Researcher: The target is the YjbR protein from Actinomycetes: MTLEEVVRYVESLPHVKRKGTEAQPAWYVHDRLVVRQQDSQTLVIRVPLSRRESLLEEYPDTFGVPPRMEAHHKVEAYLEQAEPQAVRTAIDLAWEMQCRTSGSP

The starting nanobody, numbered sequentially along its chain, is: EVQLQESGGGLVQAGGSLRLSCAASGSTEDIHIWGWYRQAPGKQREVVAVILGSGGTDYVDSVKGRFTISRDNAKNTVYLQMNSLKPEDTAVYYCNVRIFSSTIGEEWGKGTLVTVSS

A model of the two together, with the target as the first chain:
């Protein structure tokens, strides 16, 4: 999966705003992080903990959780080996979590 | 090559209900985002409700608690249940889809008029 495909998908989501730098962009809904670029091949996606384990089990080549992220609502997605549908699903879950946390859109 | 057909619009009294439908035909396998938009006279088109492939939804604040978007994947159809209608809901309602394949596509329905009288 390419970063360009990720950008097109996430920016098509309602109420999403791009922030950060050109080299490390980040996308927010209601001022809450949905996804950010960590480096040229890695995303950080704000997936709820209740859904993270199933994503890791179903898509073990797409996602990872380094030890420093275990307590956080995050996964890494590795674009070189990612299944595009898996990344879109993770971004959807992040978007939904951040929309619901605001209590209102 | 996706075609959208809206139905269910019409004239209804304030406090009433309508259910809009939008059926997709053609190459529908790559549709991931469904939406309802509306445009009132003299205003810009605005998002009303969206539903994602994961089932996640979002609504404009003015319709929350009154409108519900839902999807039937077997029929390639999205619905907008509109309850407690107000005159301010009077608009042409448009179905929209986003298609995610090798490129990103977007298709719009022709719109269906909803008129809410007091």
């Amino acid at each position: 999966m390419t970063l360009e495909e990720v950008v097109r998908y996430v920016e098509s989501l309602p109420h999403v705003k791009r922030k950060g730098t050109e080299a490390q962009p980040a996308w927010y809904v209601h001022d809450r992080l949905v996804v950010r670029q960590q480096d040229s091949q890695t995303l950080v996606i704000r997936v709820p903990l209740s859904r993270r384990e199933s994503l890791l089990e179903e898509y073990p080549d797409t996602f990872g959780v380094p030890p420093r992220m275990e307590a956080h609502h995050k996964v890494e997605a590795y674009l070189e080996q990612a299944e595009p549908q898996a990344v879109r699903t993770a971004i959807d879950l992040a978007w939904e979590m951040q929309c619901r946390t605001s209590g209102s859109p | 090559e996706v075609q959208l057909q809206e139905s269910g619009g019409g004239l209804v009294q304030a406090g009433g209900s309508l259910r809009l439908s939008c059926a997709a035909s053609g190459s529908t396998e790559d549709i991931h985002i469904w939406g309802w938009y509306r445009q009132a006279p003299g205003k810009q088109r605005e998002v009303v409700a969206v539903i994602l492939g994961s089932g996640g939804t979002d609504y404009v604040d003015s319709v929350k608690g009154r409108f519900t978007i839902s999807r039937d994947n077997a029929k390639n159809t999205v619905y907008l249940q509109m309850n407690s209608l107000k005159p301010e809901d009077t608009a042409v309602y448009y179905c929209n889809v986003r298609i995610f394949s090798s490129t990103i596509g977007e298709e719009w329905g022709k719109g269906t008029l909803v008129t809410v009288s007091s």

Modeller: All structures and binding effects here are predicted by computation, and none is measured in a laboratory.

Researcher: The first mutant is G53→R/S102→G/G105→T. The binder's G53, in CDR2, grazes the target's D92, while S102 and G105, in CDR3, make no lasting contact. How does it fare?

Modeller: It is predicted to be very harmful. No reliable binding arrangement emerges, and no single edit can be blamed. The starting design remains the template, our best so far.

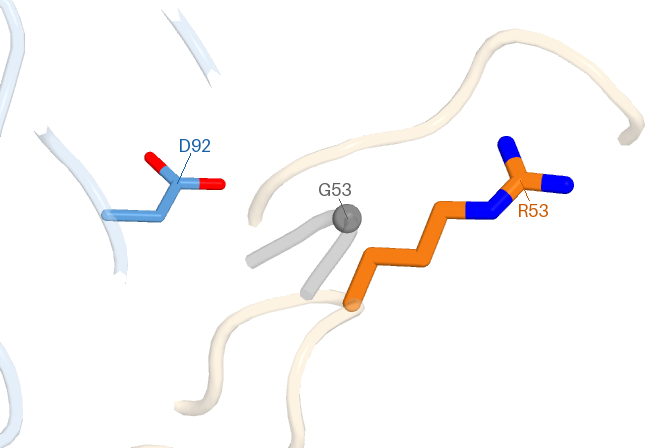
G53→R near the target's D92, with the old side chain gray, the new one orange and target residues blue. Dashes in these pictures mark polar contacts in a single prediction; a bond that most other predictions lack is treated as absent in the text.

Researcher: What about G53→R/S54→T/S102→G? The binder's S54, also in CDR2, rests against the target's D92.

Modeller: This too is predicted to be very harmful, with no dependable complex. Both mutants share G53→R and S102→G, but neither separates their effects.

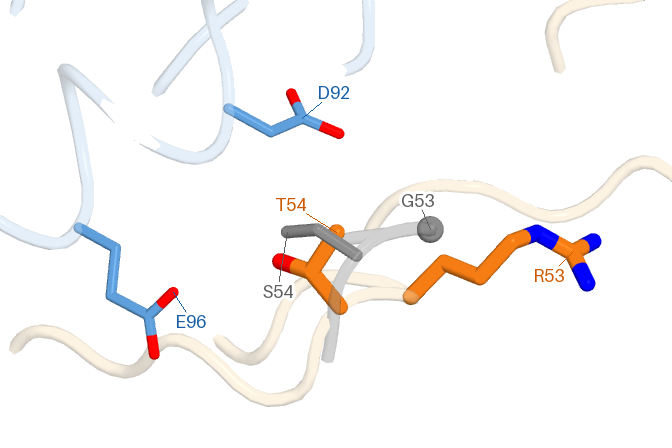
S54→T and G53→R with the target's D92 and E96.

Researcher: And R98→K alone? This CDR3 arginine hydrogen-bonds to the backbone of the target's S12.

Modeller: A large harmful effect is predicted, and the binder's placement becomes uncertain. Lysine keeps the charge but is shorter, so it may miss a bond this template relies on.

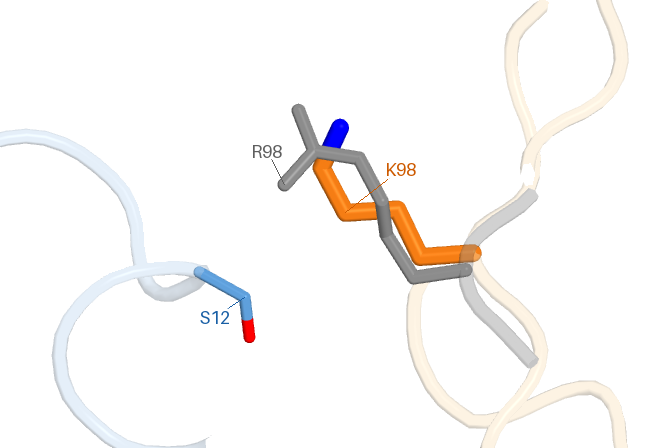
R98→K beside the target's S12.

Researcher: Next is D58→Y/G105→T. In CDR2, D58 hydrogen-bonds to the target's H15 and lies against its W95 and C99.

Modeller: The pair is predicted to be harmful. Tyrosine still bonds to H15 and meets the target's P14 and W95, but not C99, while T105 stays out of contact. The binder's I33 gains the target's Y9, and its V50 loses W95. These exchanges don't clearly explain the decline.

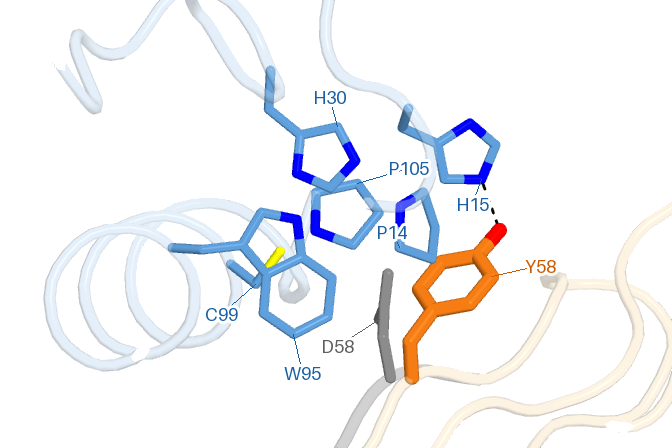
D58→Y among the target's P14, H15, W95 and C99.

Researcher: What does G105→T do by itself, given that the glycine has no regular partner?

Modeller: It is predicted to be harmful, leaving the docking unresolved. Perhaps CDR3 needs glycine's flexibility there. This edit could also account for the previous decline, so tyrosine isn't necessarily at fault.

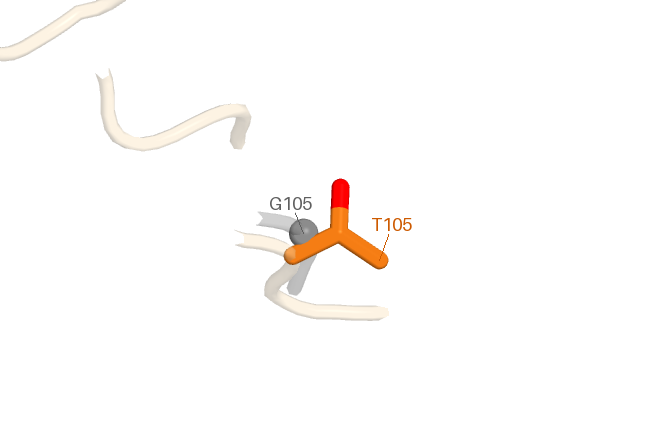
G105→T overlaid on the template's pose, with no target residue close enough to draw.

Researcher: Suppose we combine G53→R/R98→K, at the positions touching the target's D92 and S12.

Modeller: That is predicted to be harmful, though less so than R98→K alone. Without a trustworthy complex, I can't say how arginine softens the loss.

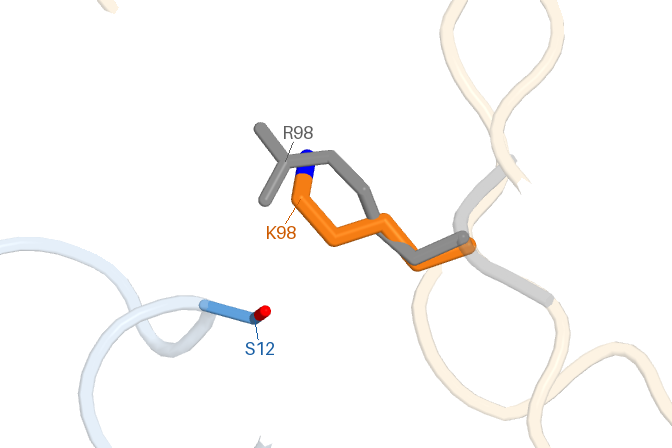
R98→K and the target's S12.

Researcher: How about Y59→H/I104→M? Y59 in CDR2 has no stable contact, and I104 in CDR3 leans on the target's R8.

Modeller: The prediction is strongly harmful, with no settled placement. Flexible methionine may fit R8 less well than branched isoleucine, but the histidine could equally be responsible.

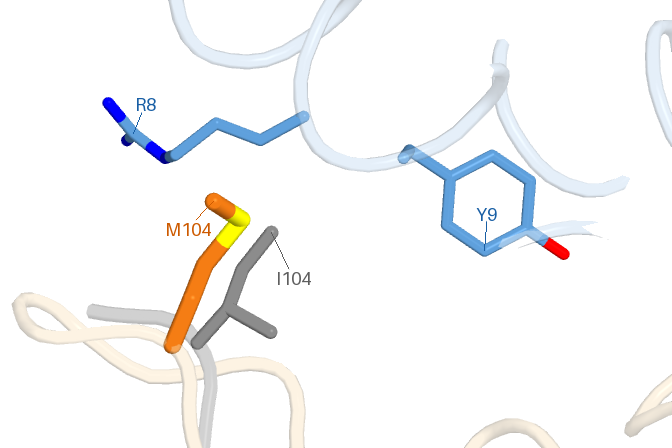
I104→M overlaid on the template's pose, near the target's R8 and Y9.

Researcher: And D58→E, lengthening the acid that bonds to the target's H15?

Modeller: It is predicted to be harmful. Glutamate still reaches the target's W95 and C99, but the H15 bond disappears and the binder shifts. The extra carbon probably puts the same charge in a less useful place.

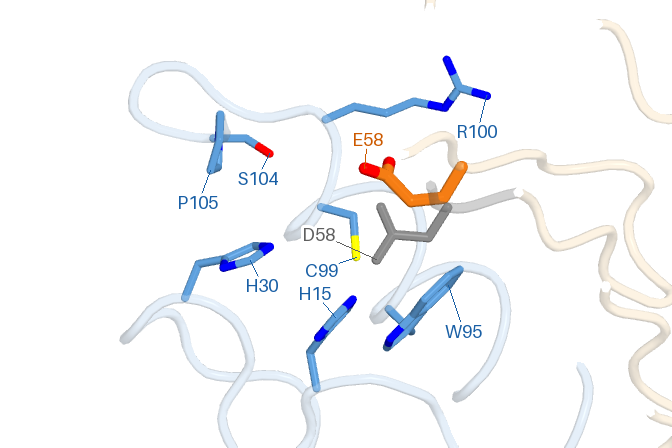
D58→E with the target's H15, W95 and C99.

Researcher: Now E29→S/H32→N/S54→T. In CDR1, E29 has no consistent partner, while H32 lies against the target's Y9 and hydrogen-bonds to it and D92. S54 also touches D92.

Modeller: Together they are predicted to be very harmful. No convincing complex forms. Disturbing two contacts with D92 might matter, but that is a guess.

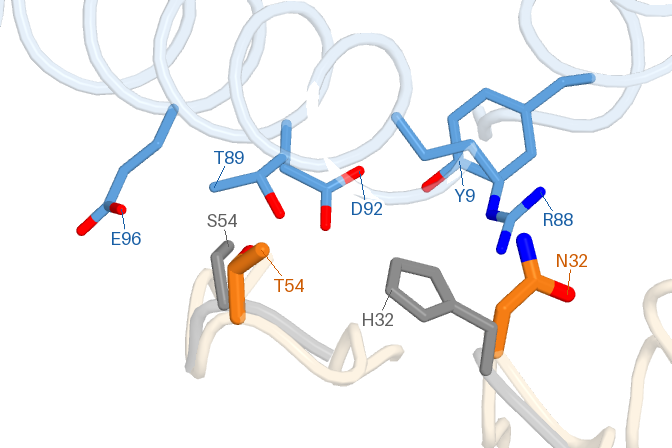
H32→N and S54→T overlaid on the template's pose, with the target's Y9, R88, T89, D92 and E96.

Researcher: What of H32→N/G53→R/R98→K? The old residues touch the target's Y9 and D92, D92 again, and S12, respectively.

Modeller: This is predicted to be very helpful, and becomes the template. N32 stays against Y9 and hydrogen-bonds to the target's Q85, which R53 also touches. K98 only brushes S12. The binder's I33 gains Y9 and S12, and its S54 bonds to D92, although its V50 loses the target's W95.

Adding H32→N is all that distinguishes this from G53→R/R98→K, so it makes the difference in this setting. The smaller amide may let CDR1 settle closer to the target's helices. It did not help enough in the previous mutant, so its partners seem to matter.

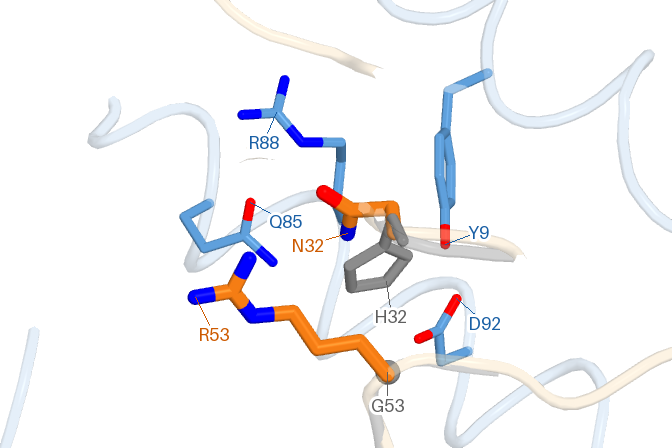
H32→N and G53→R with the target's Y9, Q85, R88 and D92.

Researcher: From that template, consider N32→Q/L52→S/G55→R. N32 meets the target's Y9 and Q85. In CDR2, L52 nestles against the target's L13, D92 and W95, and G55 skims its E96.

Modeller: The set is predicted to be severely harmful, with no credible docking. Replacing leucine with small, polar serine plausibly gives up hydrophobic contact, though the other edits may contribute.

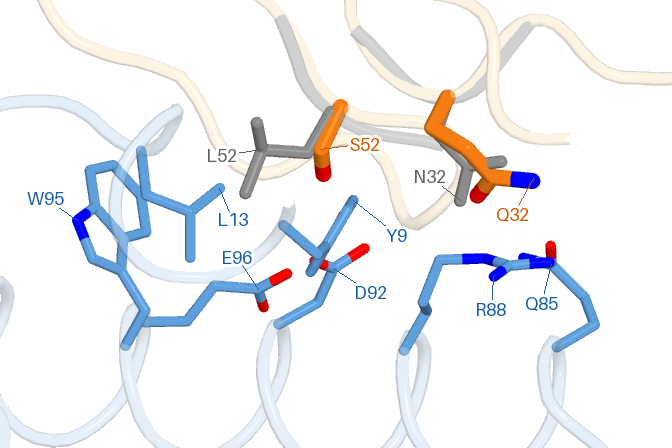
N32→Q and L52→S overlaid on the template's pose, with the target's Y9, L13, Q85, D92 and W95.

Researcher: And N32→H/G55→I/D58→N? Besides those N32 and G55 contacts, D58 now touches the target's P14, H15 and W95, bonding to H15.

Modeller: Very harmful, the prediction says, and the binder moves. H32 merely grazes the target's R88, and N58 keeps only W95. I55 reaches the target's D92, L93 and E96, and the binder's V47 meets P14 and H15, but its I33 and R53 lose their partners. The new nonpolar contacts apparently can't repay those losses and the missing hydrogen bonds.

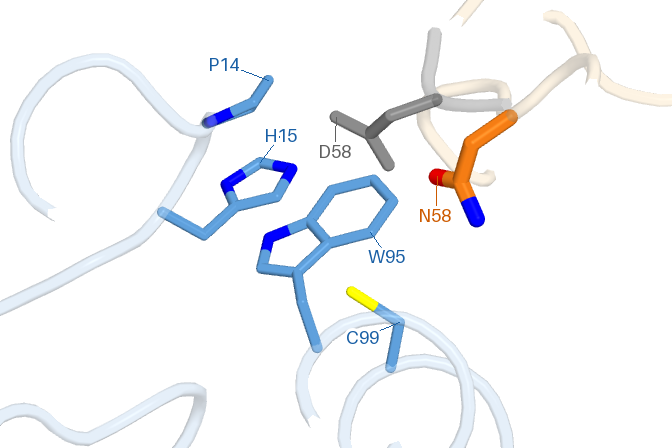
D58→N with the target's P14, H15, W95 and C99.

Researcher: Take S54→W/K98→P/S101→N. S54 hydrogen-bonds to the target's D92 and E96, while CDR3's K98 and S101 lightly touch its S12 and E5.

Modeller: These are predicted to be highly harmful, and the complex is undefined. Tryptophan removes a hydroxyl suited to those acids, and proline may distort the base of CDR3. Either could suffice.

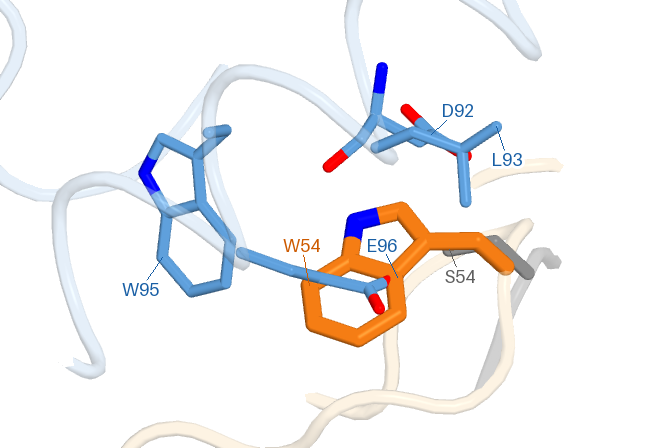
S54→W overlaid on the template's pose, with the target's D92, L93, W95 and E96.

Researcher: What about N32→D/S54→Y/F100→Y? N32 bonds to the target's Q85, and S54 to its two acids. F100 in CDR3 lies against the target's Y9 and R88, with a backbone hydrogen bond to R88.

Modeller: Major harm is predicted, with no reliable placement. Aspartate cannot donate a hydrogen bond as asparagine does, and tyrosine may be too large at 54, but the causes aren't separable.

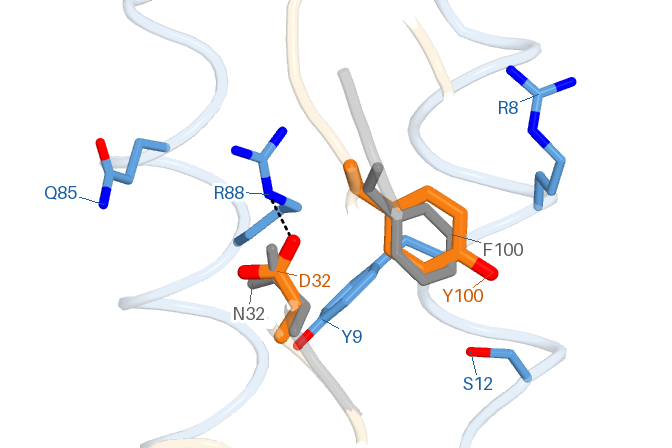
F100→Y and N32→D with the target's R8, Y9, S12, Q85 and R88.

Researcher: And S54→T alone, where serine touches the target's D92 and bonds to it and E96?

Modeller: It is predicted to be helpful, and joins the template. Threonine keeps both bonds and adds contact with the target's T89 and L93, probably through its extra methyl group. The earlier mutants containing it had different accompanying edits, which may have hidden its value.

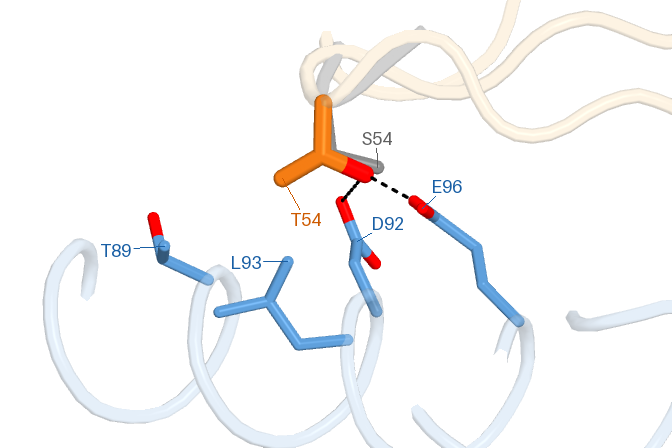
S54→T with the target's T89, D92, L93 and E96.

Researcher: Next, V50→T/G56→L in CDR2. V50 rests on the target's P14, and G56's backbone hydrogen-bonds to its E96.

Modeller: The pair is predicted to be very harmful, yielding no dependable structure for the complex. Threonine puts a polar group against proline's nonpolar ring, and leucine may disrupt the loop's approach to E96.

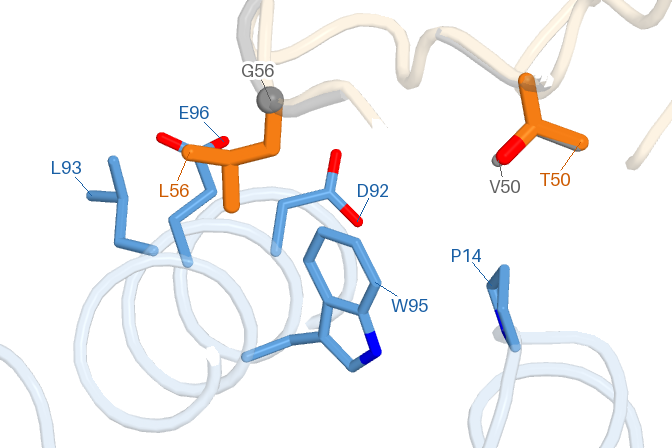
G56→L and V50→T overlaid on the template's pose, with the target's P14, D92, W95 and E96.

Researcher: How does I33→M/G56→N fare? I33 in CDR1 sits against the target's Y9 and S12, and G56 supplies that backbone bond.

Modeller: Again the predicted effect is very harmful, and the docking uncertain. Both mutants replace G56, which casts suspicion on that position without proving it.

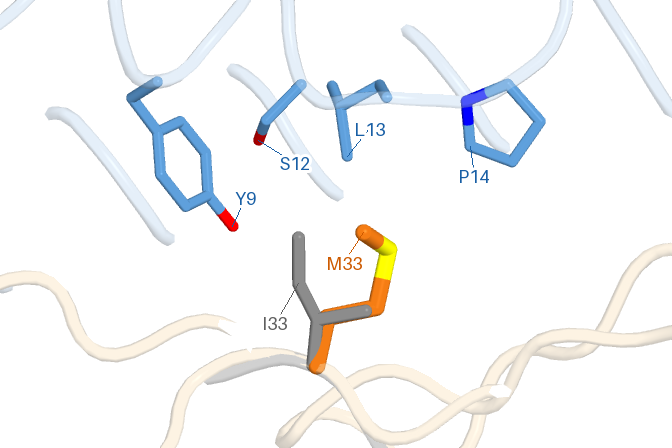
I33→M with the target's Y9, S12, L13 and P14.

Researcher: What about W34→M/I104→L? W34 in CDR1 makes no lasting target contact, and I104 leans on the target's R8.

Modeller: This is predicted to be helpful, and both edits enter the template. M34 stays out of contact, and L104 only brushes the target's R8 and S12. Elsewhere, the binder's N32 gains a hydrogen bond to the target's R88, its S102 backbone bonds to R8, and its D58 sits against H15. The benefit may come from the loops resettling, but neither edit can be credited alone.

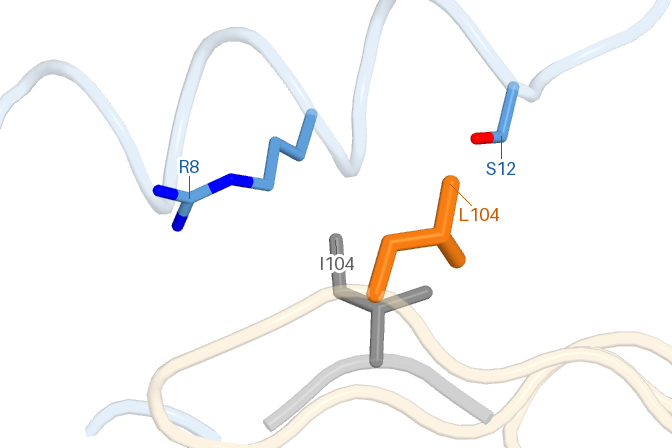
I104→L with the target's R8 and S12.

Researcher: And G56→K, at the glycine whose backbone bonds to the target's E96?

Modeller: It is predicted to be very harmful, with no trustworthy placement, even though lysine could in principle pair with glutamate. As every replacement here accompanies a steep decline, the loop probably needs glycine's small size or backbone freedom.

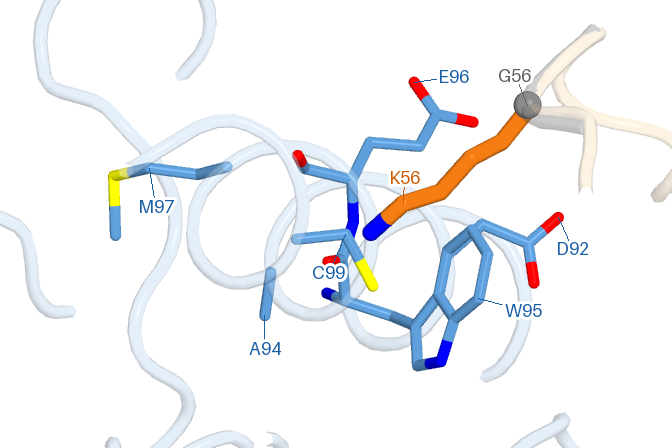
G56→K overlaid on the template's pose, with the target's D92, W95, E96 and C99.

Researcher: Which design comes out best, and what does this target want?

Modeller: The best carries H32→N/W34→M/G53→R/S54→T/R98→K/I104→L. It is predicted to be far better than the start, with a confidently modelled interface: EVQLQESGGGLVQAGGSLRLSCAASGSTEDINIMGWYRQAPGKQREVVAVILRTGGTDYVDSVKGRFTISRDNAKNTVYLQMNSLKPEDTAVYYCNVKIFSSTLGEEWGKGTLVTVSS

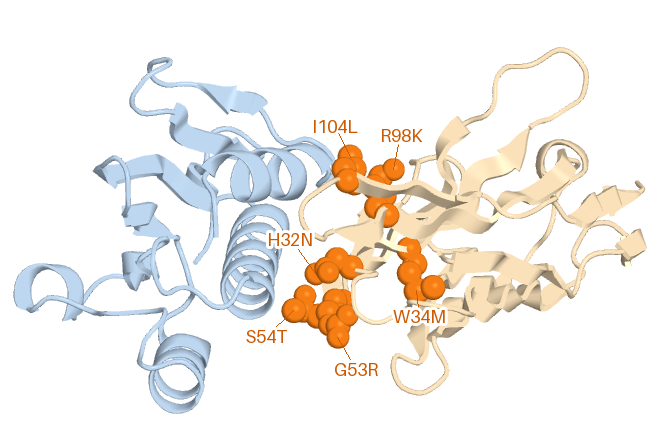
The whole final complex, with the target pale blue, the binder pale orange and side chains that differ from the start as orange spheres.

The predictions favor compact polar residues at precise spots on the binder: asparagine at 32 for the target's Q85 and R88, threonine at 54 for its D92 and E96, and aspartate at 58 for its H15. Glycine at 56 presents the backbone to E96.

They also favor keeping the binder's nonpolar contacts, although these are not tested singly: I33 and F100 against the target's Y9 and S12, V50 against its P14, and L52 against its L13 and W95. The binder's R53 meets the target's Q85, and its S102 backbone holds R8. R53 and K98 appear helpful only in combination with N32.

The predictions argue against replacing the binder's G56, lengthening D58 to glutamate or putting threonine at 105, and less conclusively against large aromatics at 54. Even a conservative edit needs judging alongside its neighbours.